# Minibinder variants against barrier-to-autointegration factor-like protein

A tyrosine marked the site on barrier-to-autointegration factor-like protein, projecting from a helix that also presented a glycine and several leucines. Nothing here was measured in a binding experiment; all structures and outcomes were predicted computationally.

Target sequence: MGDKSVTELAGIGGALGRRLADKGFDKAYVVLGQFLLLKKDEEMFKEWLKDTVFANEREAHGCFYCLKEWCDAFL

Starting minibinder, 94 residues: SVRDADLSPADKRELARLQKATAALVKRVDARYGKYFNPMDQTYLQVARIYAGASLKDLIAALFVTVEFFRDNGMHDIANSFDRLLNRAKRIAN

Modelled complex:
Amino acid sequence: MGDKSVTELAGIGGALGRRLADKGFDKAYVVLGQFLLLKKDEEMFKEWLKDTVFANEREAHGCFYCLKEWCDAFL
Amino acid sequence: SVRDADLSPADKRELARLQKATAALVKRVDARYGKYFNPMDQTYLQVARIYAGASLKDLIAALFVTVEFFRDNGMHDIANSFDRLLNRAKRIAN
């Protein structure tokens, strides 16, 4: 994951990924960092994503579950 | 993935030592560098702080993003210190 682009996350399309990169979240680990900072709380993370890059519910849901599954697979 | 409940007694003891070592490293980094840290530096130190006492899985994830951040930002001594803990955690999970 270290050098993976934010657009490589399953719930993030090119447009959303570009919006995240423009806000300084250009690598997958940076978005994962925000997910962890918010203590993996689904509603807080989805609201952050909607507020920060204007994600719709589908994008926010997809991104959250991608990160959750990714964290579960680290072991 | 490996759950903490499924770890051997020896691995549970090593995990406990890692959790303590992570908390101690966070305190040392904060004491030595914290006044020079910008908000992003503080964010990743806080991630490590939140998860220092967490399950093996969450500890690995937190250490991973912490190492990646400090390495990407040229703070190699800090990154290397966290990376040693990350490698110990990965050995338990192996």
């Amino acid at each position: 994951m270290g050098d993976k682009s934010v657009t490589e996350l399953a719930g993030i399309g090119g447009a959303l990924g570009r919006r995240l990169a423009d806000k300084g979240f250009d690598k997958a680990y940076v978005v994962l960092g925000q997910f962890l900072l918010l203590k993996k709380d689904e509603e807080m993370f989805k609201e952050w994503l909607k507020d920060t890059v204007f994600a719709n519910e589908r994008e926010a849901h997809g991104c959250f579950y991608c990160l959750k599954e990714w964290c579960d697979a680290f072991l | 993935s490996v759950r903490d409940a499924d770890l051997s007694p020896a691995d549970k003891r090593e995990l406990a030592r890692l959790q303590k070592a992570t908390a101690a490293l966070v305190k040392r980094v904060d004491a030595r560098y914290g006044k020079y840290f910008n908000p992003m530096d503080q964010t990743y130190l806080q991630v490590a702080r939140i998860y220092a006492g967490a399950s093996l899985k969450d500890l690995i994830a937190a250490l991973f993003v912490t190492v990646e951040f400090f390495r990407d930002n040229g703070m190699h001594d800090i990154a290397n210190s966290f990376d040693r803990l990350l490698n110990r955690a990965k050995r338990i999970a192996n």

Binder helices 2 and 3 covered target Tyr29, the neighbouring Leu32, Gly33, Leu36 and Leu37, and the terminal Phe74 and Leu75. Each variant was built from and compared with the baseline, the best design up to that point.

## E68K

Binder Glu68, in helix 3, lay against target Gly2 and Tyr29. With lysine there, the variant ranked better and became the baseline. Lys68 kept both contacts and added a salt bridge to target Asp3, while binder Asp72 stopped packing against Tyr29. The new charge pair may have helped in this particular background.

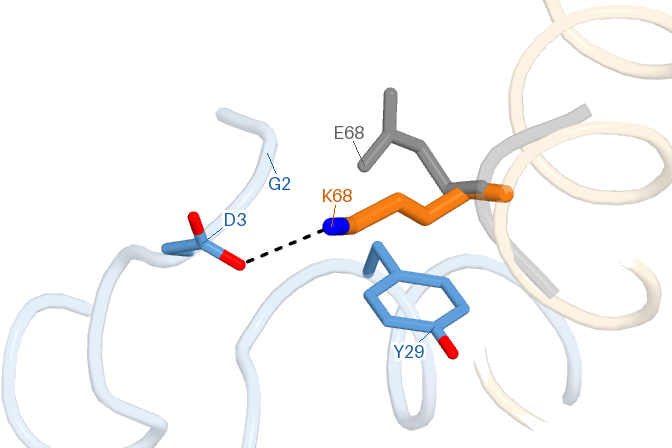
E68K is shown with the old side chain gray, the new one orange, and target Gly2, Asp3 and Tyr29 blue. The close-ups each come from a single predicted structure, whose polar contacts are dashed; a bond that most other predictions lack is treated as absent in the text.

## Y51W, K57R and A61F

Binder Tyr51 had hydrogen-bonded to the backbone of target Leu36, Lys57 had paired with target Asp72, and Ala61 had grazed target Leu36, Cys71 and Leu75. Enlarging all three underperformed in silico. Trp51 kept its hydrogen bond and Phe61 reached target Leu32, Trp70 and Phe74, but Arg57 lacked the salt bridge. No edit could be blamed individually.

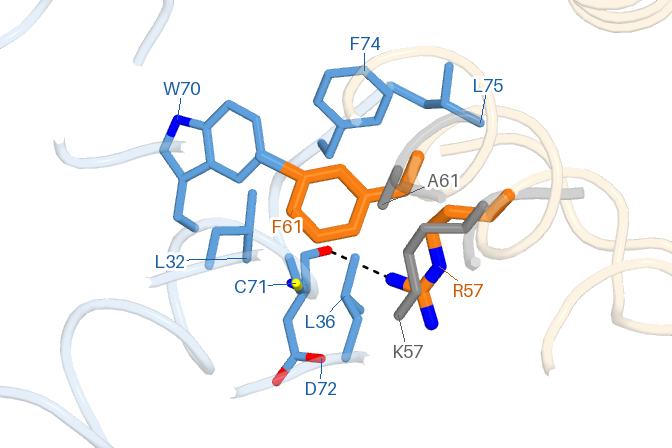
A61F and K57R appear with target Leu32, Leu36, Trp70, Asp72 and Phe74.

## A62T

Threonine replaced binder Ala62, a helix 3 residue only just touching target Leu36. The modelled interface deteriorated sharply. Thr62 made the same marginal contact, leaving the result unexplained; perhaps a branched side chain fitted this helical position poorly.

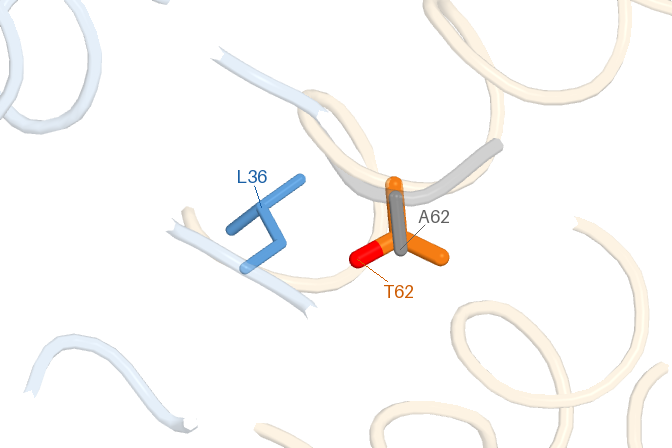
A62T is shown beside target Leu36.

## Y44F

This edit removed the hydroxyl of binder Tyr44, in helix 2, which had rested on target Gly33 and hydrogen-bonded to the Val30 backbone. The variant outperformed the baseline in silico and replaced it, retaining Lys68. Phe44 packed against target Tyr29, Val30 and Gly33, and binder Met40 gained contact with target Phe25 and Val30. A nonpolar ring probably suited the flat surface over the glycine.

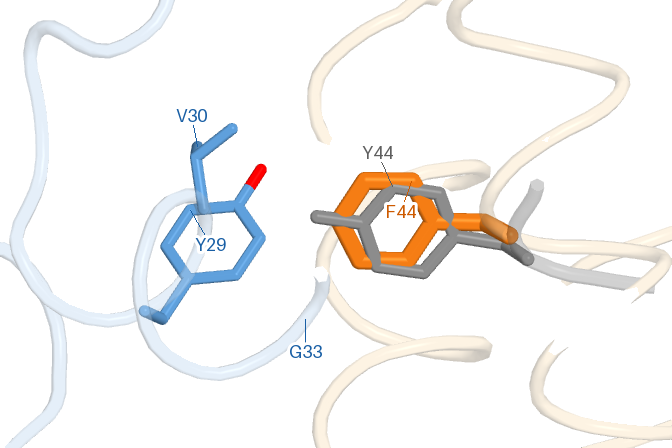
Y44F appears with target Tyr29, Val30 and Gly33.

## I50W, D58W and A62V

Binder Ile50 had contacted target Leu37 and Lys39, Asp58 had formed a salt bridge with target Lys40, and Ala62 had bordered target Leu36. The triple variant ranked far worse. It could not be placed reliably on the target; added bulk or loss of the charge pair might have been responsible.

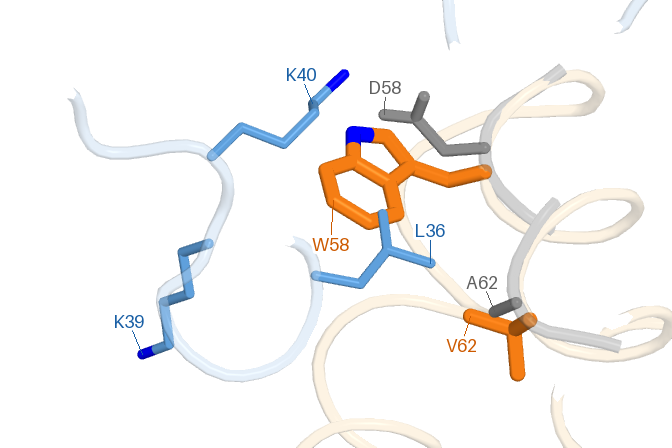
D58W and A62V are overlaid on the earlier design's pose, near target Leu36, Lys39 and Lys40.

## M40V, I60W and K68S

Binder Met40 had covered target Gly24, Phe25 and Val30, Ile60 had brushed target Leu75, and Lys68 had paired with target Asp3. Together, the edits were expected to hurt. Val40 made no lasting contact, and Ser68 hydrogen-bonded with target Tyr29 but lost the salt bridge. These losses may have outweighed Trp60's packing against target Phe74 and Leu75.

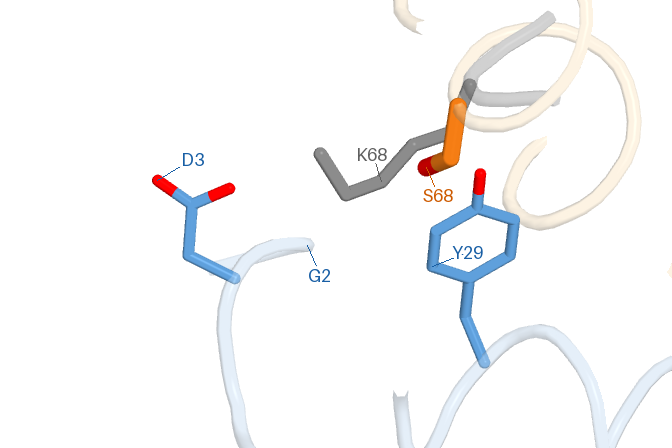
K68S is drawn with target Gly2, Asp3 and Tyr29.

## K68E

Binder Lys68, which contacted target Gly2, Asp3 and Tyr29, reverted to glutamate. The ranking hardly moved, and lysine stayed. Glu68 made a backbone hydrogen bond with Tyr29, while binder Asp72 paired with target Lys27 and no longer sat near the like-charged Asp3. With Phe44 present, this arrangement apparently offset the lost bridge.

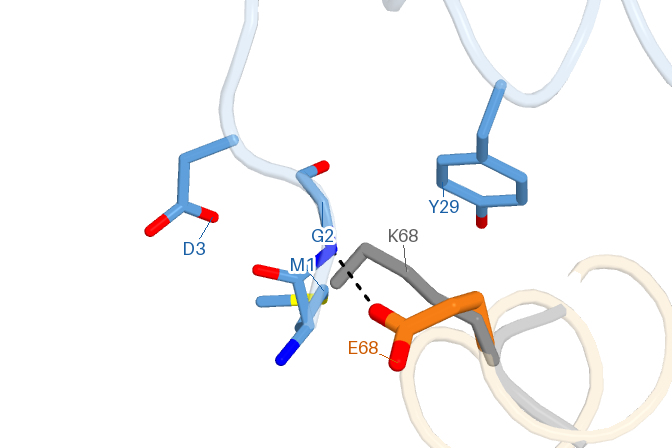
K68E appears beside target Met1, Gly2, Asp3 and Tyr29.

## F69H

Histidine replaced binder Phe69, which leaned on target Tyr29 from helix 3. The variant ranked level with the baseline and was not kept. His69 only skimmed Tyr29, suggesting that this ring contact contributed little.

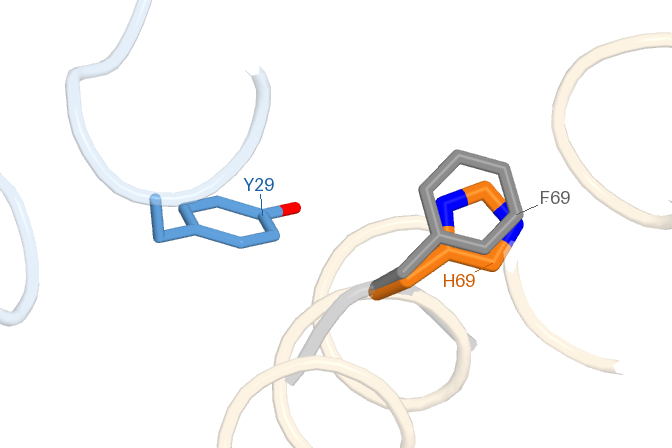
F69H is shown next to target Tyr29.

## L56R

Binder Leu56, in helix 3 and without a consistent target contact, became arginine. The edit was expected neither to help nor to hurt, and was dropped. Arg56 also found no partner on the target, which probably explained the tolerance.

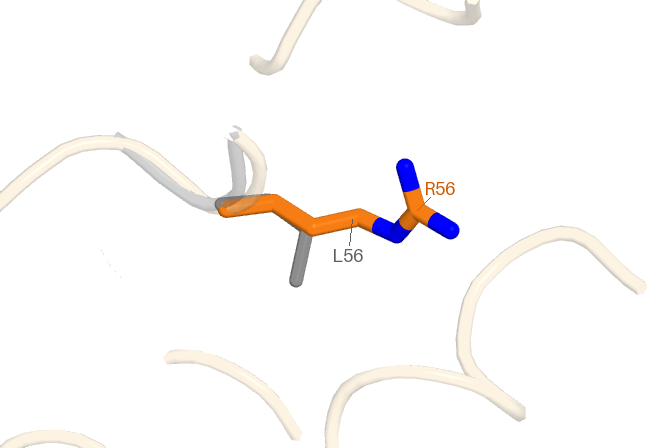
L56R is shown with no target residue near enough to draw.

## K68Y

Tyrosine took the place of binder Lys68, the partner of target Asp3. Performance in silico was similar, so the baseline stood. Tyr68 contacted target Gly2 and Tyr29, and binder Asp72 again paired with target Lys27, plausibly compensating as it had with glutamate.

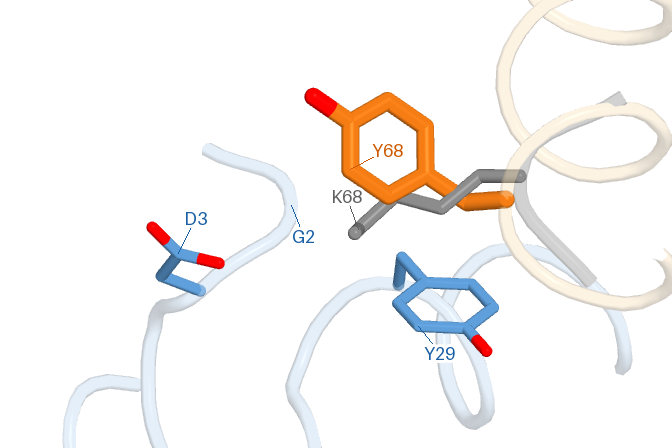
K68Y is drawn among target Gly2, Asp3 and Tyr29.

## F44S

Binder Phe44, spanning target Tyr29, Val30 and Gly33, was reduced to serine. The variant underperformed severely in silico. Ser44 held no stable contact, and binder Met40 lost target Val30. A small polar side chain presumably could not cover the patch that either aromatic ring had reached.

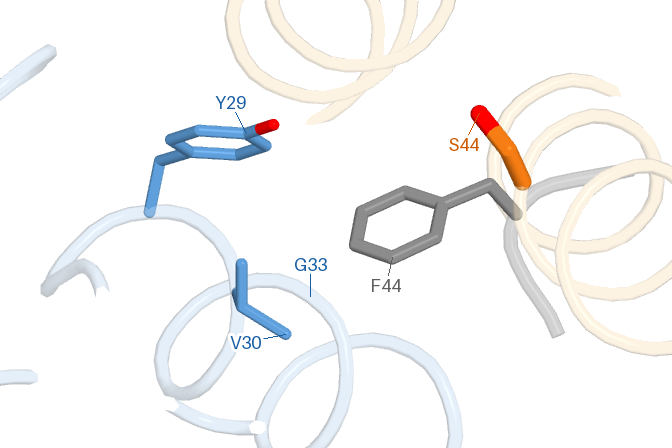
F44S appears opposite target Tyr29, Val30 and Gly33.

## I60V, F64I and D72E

Binder Ile60 had lightly touched target Leu75, as had Phe64 target Met1 and Gly2; binder Asp72 had hydrogen-bonded to target Tyr29. With all three edited, the modelled interface deteriorated. Val60 packed against target Leu75, Ile64 reached target Phe74, and Glu72 kept the hydrogen bond, so the contacts offered no clear explanation.

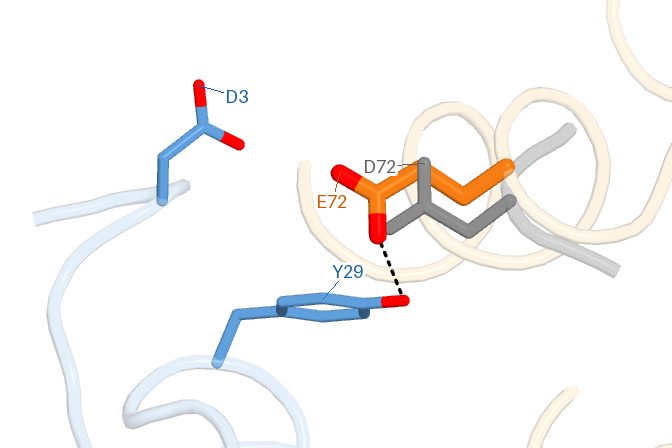
D72E is shown with target Asp3 and Tyr29.

## A61D

Aspartate replaced binder Ala61, at the fringe of target Leu36 and Leu75. The ranking was essentially unchanged, and alanine remained. Asp61 packed against Leu75, while binder Lys57 lost its salt bridge and hydrogen bond to target Asp72, implying that those links were dispensable.

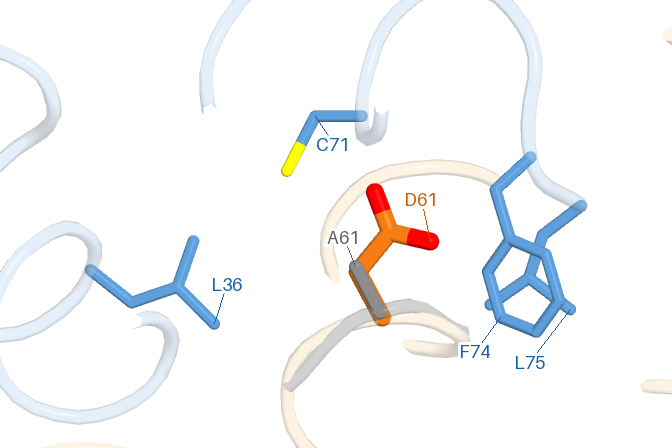
A61D appears among target Leu36, Cys71, Phe74 and Leu75.

## D58P, F64I and F69V

Binder Asp58 had paired with target Lys40, Phe64 had grazed target Met1 and Gly2, and Phe69 had met target Tyr29. This combination was expected to hurt greatly. No dependable pose emerged. Proline may have disturbed helix 3 while removing the salt bridge, but its effect was not isolated.

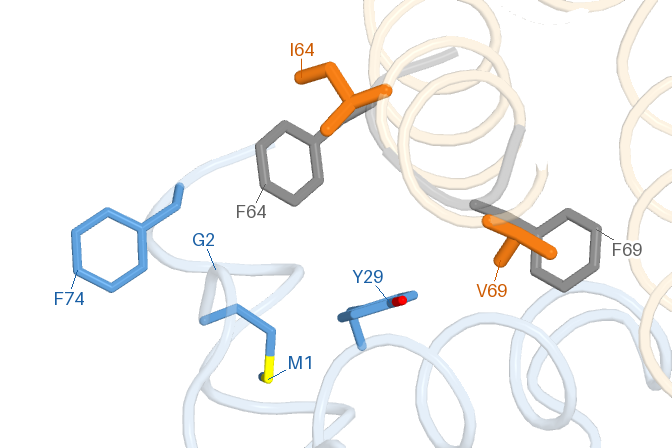
F64I and F69V are drawn with target Met1, Gly2, Tyr29 and Phe74.

## K57A

Binder Lys57, which engaged target Asp72 and Leu75, was shortened to alanine. The modelled interface neither improved nor deteriorated, and the edit was set aside. Ala57 retained only Leu75, and binder Ala61 gained target Phe74. Again, the lysine's polar contacts seemed unnecessary.

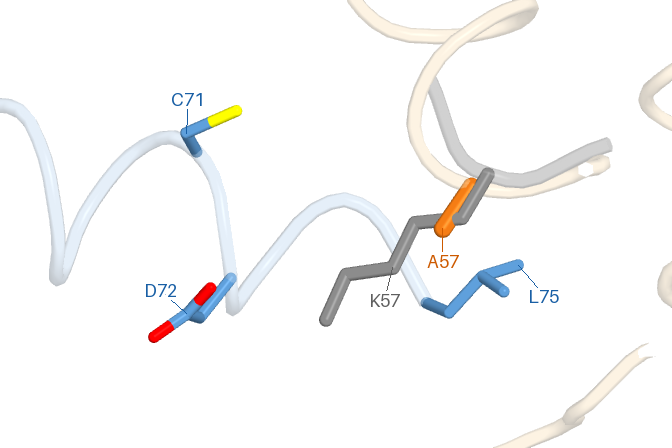
K57A is shown near target Cys71, Asp72 and Leu75.

## F64V

Valine replaced binder Phe64, then in faint contact with target Met1 and Gly2. The variant ranked about the same and was not adopted. Val64 lacked any persistent target contact, so the ring had probably added little in this baseline.

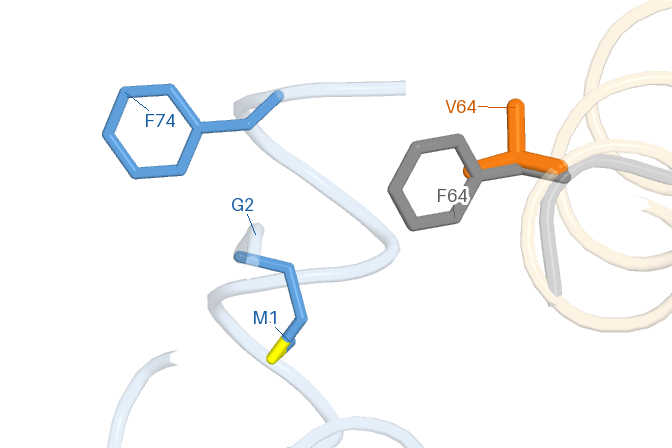
F64V appears with target Met1, Gly2 and Phe74.

## I60G, K68E and F69H

Binder Ile60 had brushed target Leu75, Lys68 had bridged to target Asp3, and Phe69 had rested on target Tyr29. The modelled interface improved, and all three edits entered the baseline. Glu68 made a backbone hydrogen bond with Tyr29, while Gly60 and His69 scarcely met the target. Binder Ser1 reached target Ala73, and target Leu75 gained packing from binder Leu56 and a backbone hydrogen bond with binder Val2. Because K68E and F69H had each been neutral alone, the gain probably arose from Gly60 making room for the target's terminus, or from the combination.

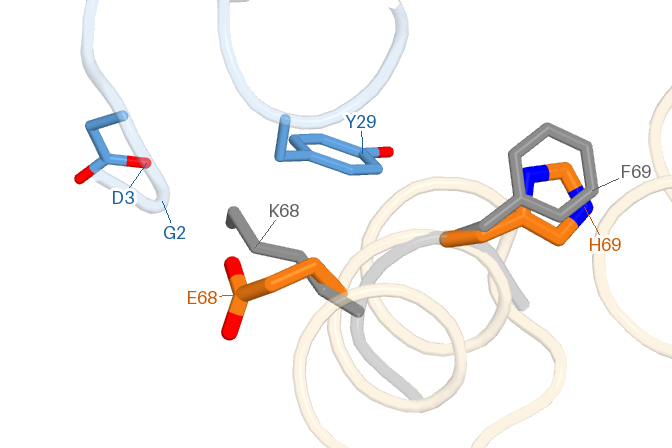
K68E and F69H are shown with target Gly2, Asp3 and Tyr29.

## V47M, K57Q and A89I

Binder Val47 had sat against target Leu36 and Leu37, Lys57 had hydrogen-bonded to the target Asp72 backbone, and Ala89, in helix 4, had skimmed target Leu75. The variant ranked worse. Met47 kept both leucines, Gln57 bonded to the target backbone, and Ile89 packed against Leu75. However, binder Val2 lost its hydrogen bond and binder Ile50 lost target Leu37, possibly because larger side chains displaced them.

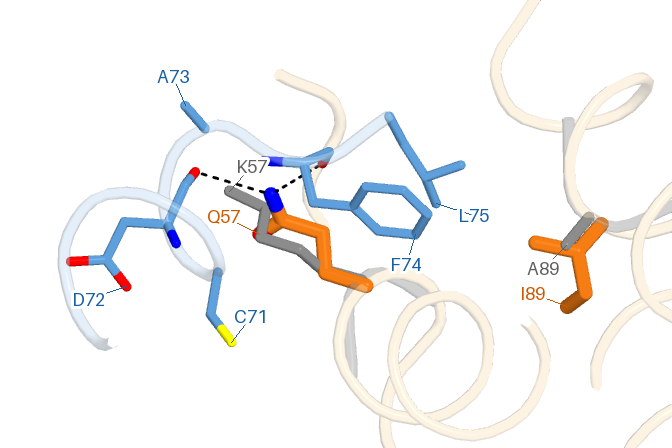
K57Q and A89I appear beside target Cys71 through Leu75.

## The final design and the target's preferences

The best design carried Y44F, I60G and F69H, with position 68 back at glutamate. It ranked far better than the start, and its interface was predicted with confidence.

Final sequence: SVRDADLSPADKRELARLQKATAALVKRVDARYGKYFNPMDQTFLQVARIYAGASLKDLGAALFVTVEHFRDNGMHDIANSFDRLLNRAKRIAN

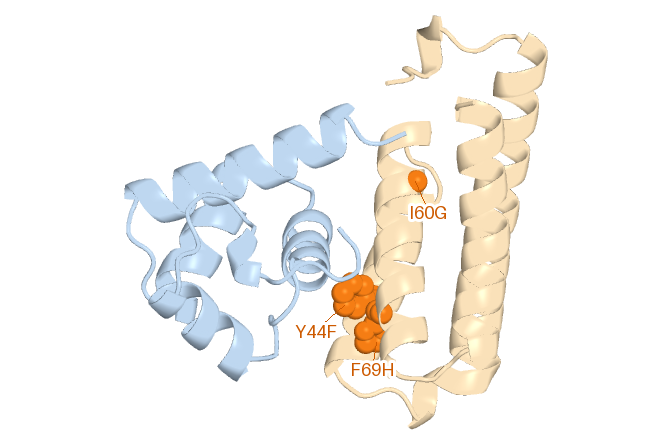
The whole final complex shows the target in pale blue, the binder in pale orange, and side chains differing from the start as orange spheres.

The predictions favored hydrophobic coverage of the target's Tyr29 helix. The clearest preference was at binder position 44, where phenylalanine outranked tyrosine and serine fared far worse. Binder Met40, Val47, Ile50, Tyr51 and Val65 completed this surface, although none was varied alone. At its edges, binder Asp58 and Asp72 paired with target Lys40 and Lys27, respectively. Both variants lacking Asp58 ranked far worse, though each carried other edits.

The models also favored alanine over threonine at binder position 62, and glycine at 60 when accompanied by Glu68 and His69. Positions 56, 57, 61, 64 and 69 tolerated the single edits tried, and with Phe44 present, position 68 accepted lysine, glutamate or tyrosine. The predictions argued against a small polar residue at 44, branching at 62 and, less certainly, replacing Asp58 or enlarging several interface side chains at once.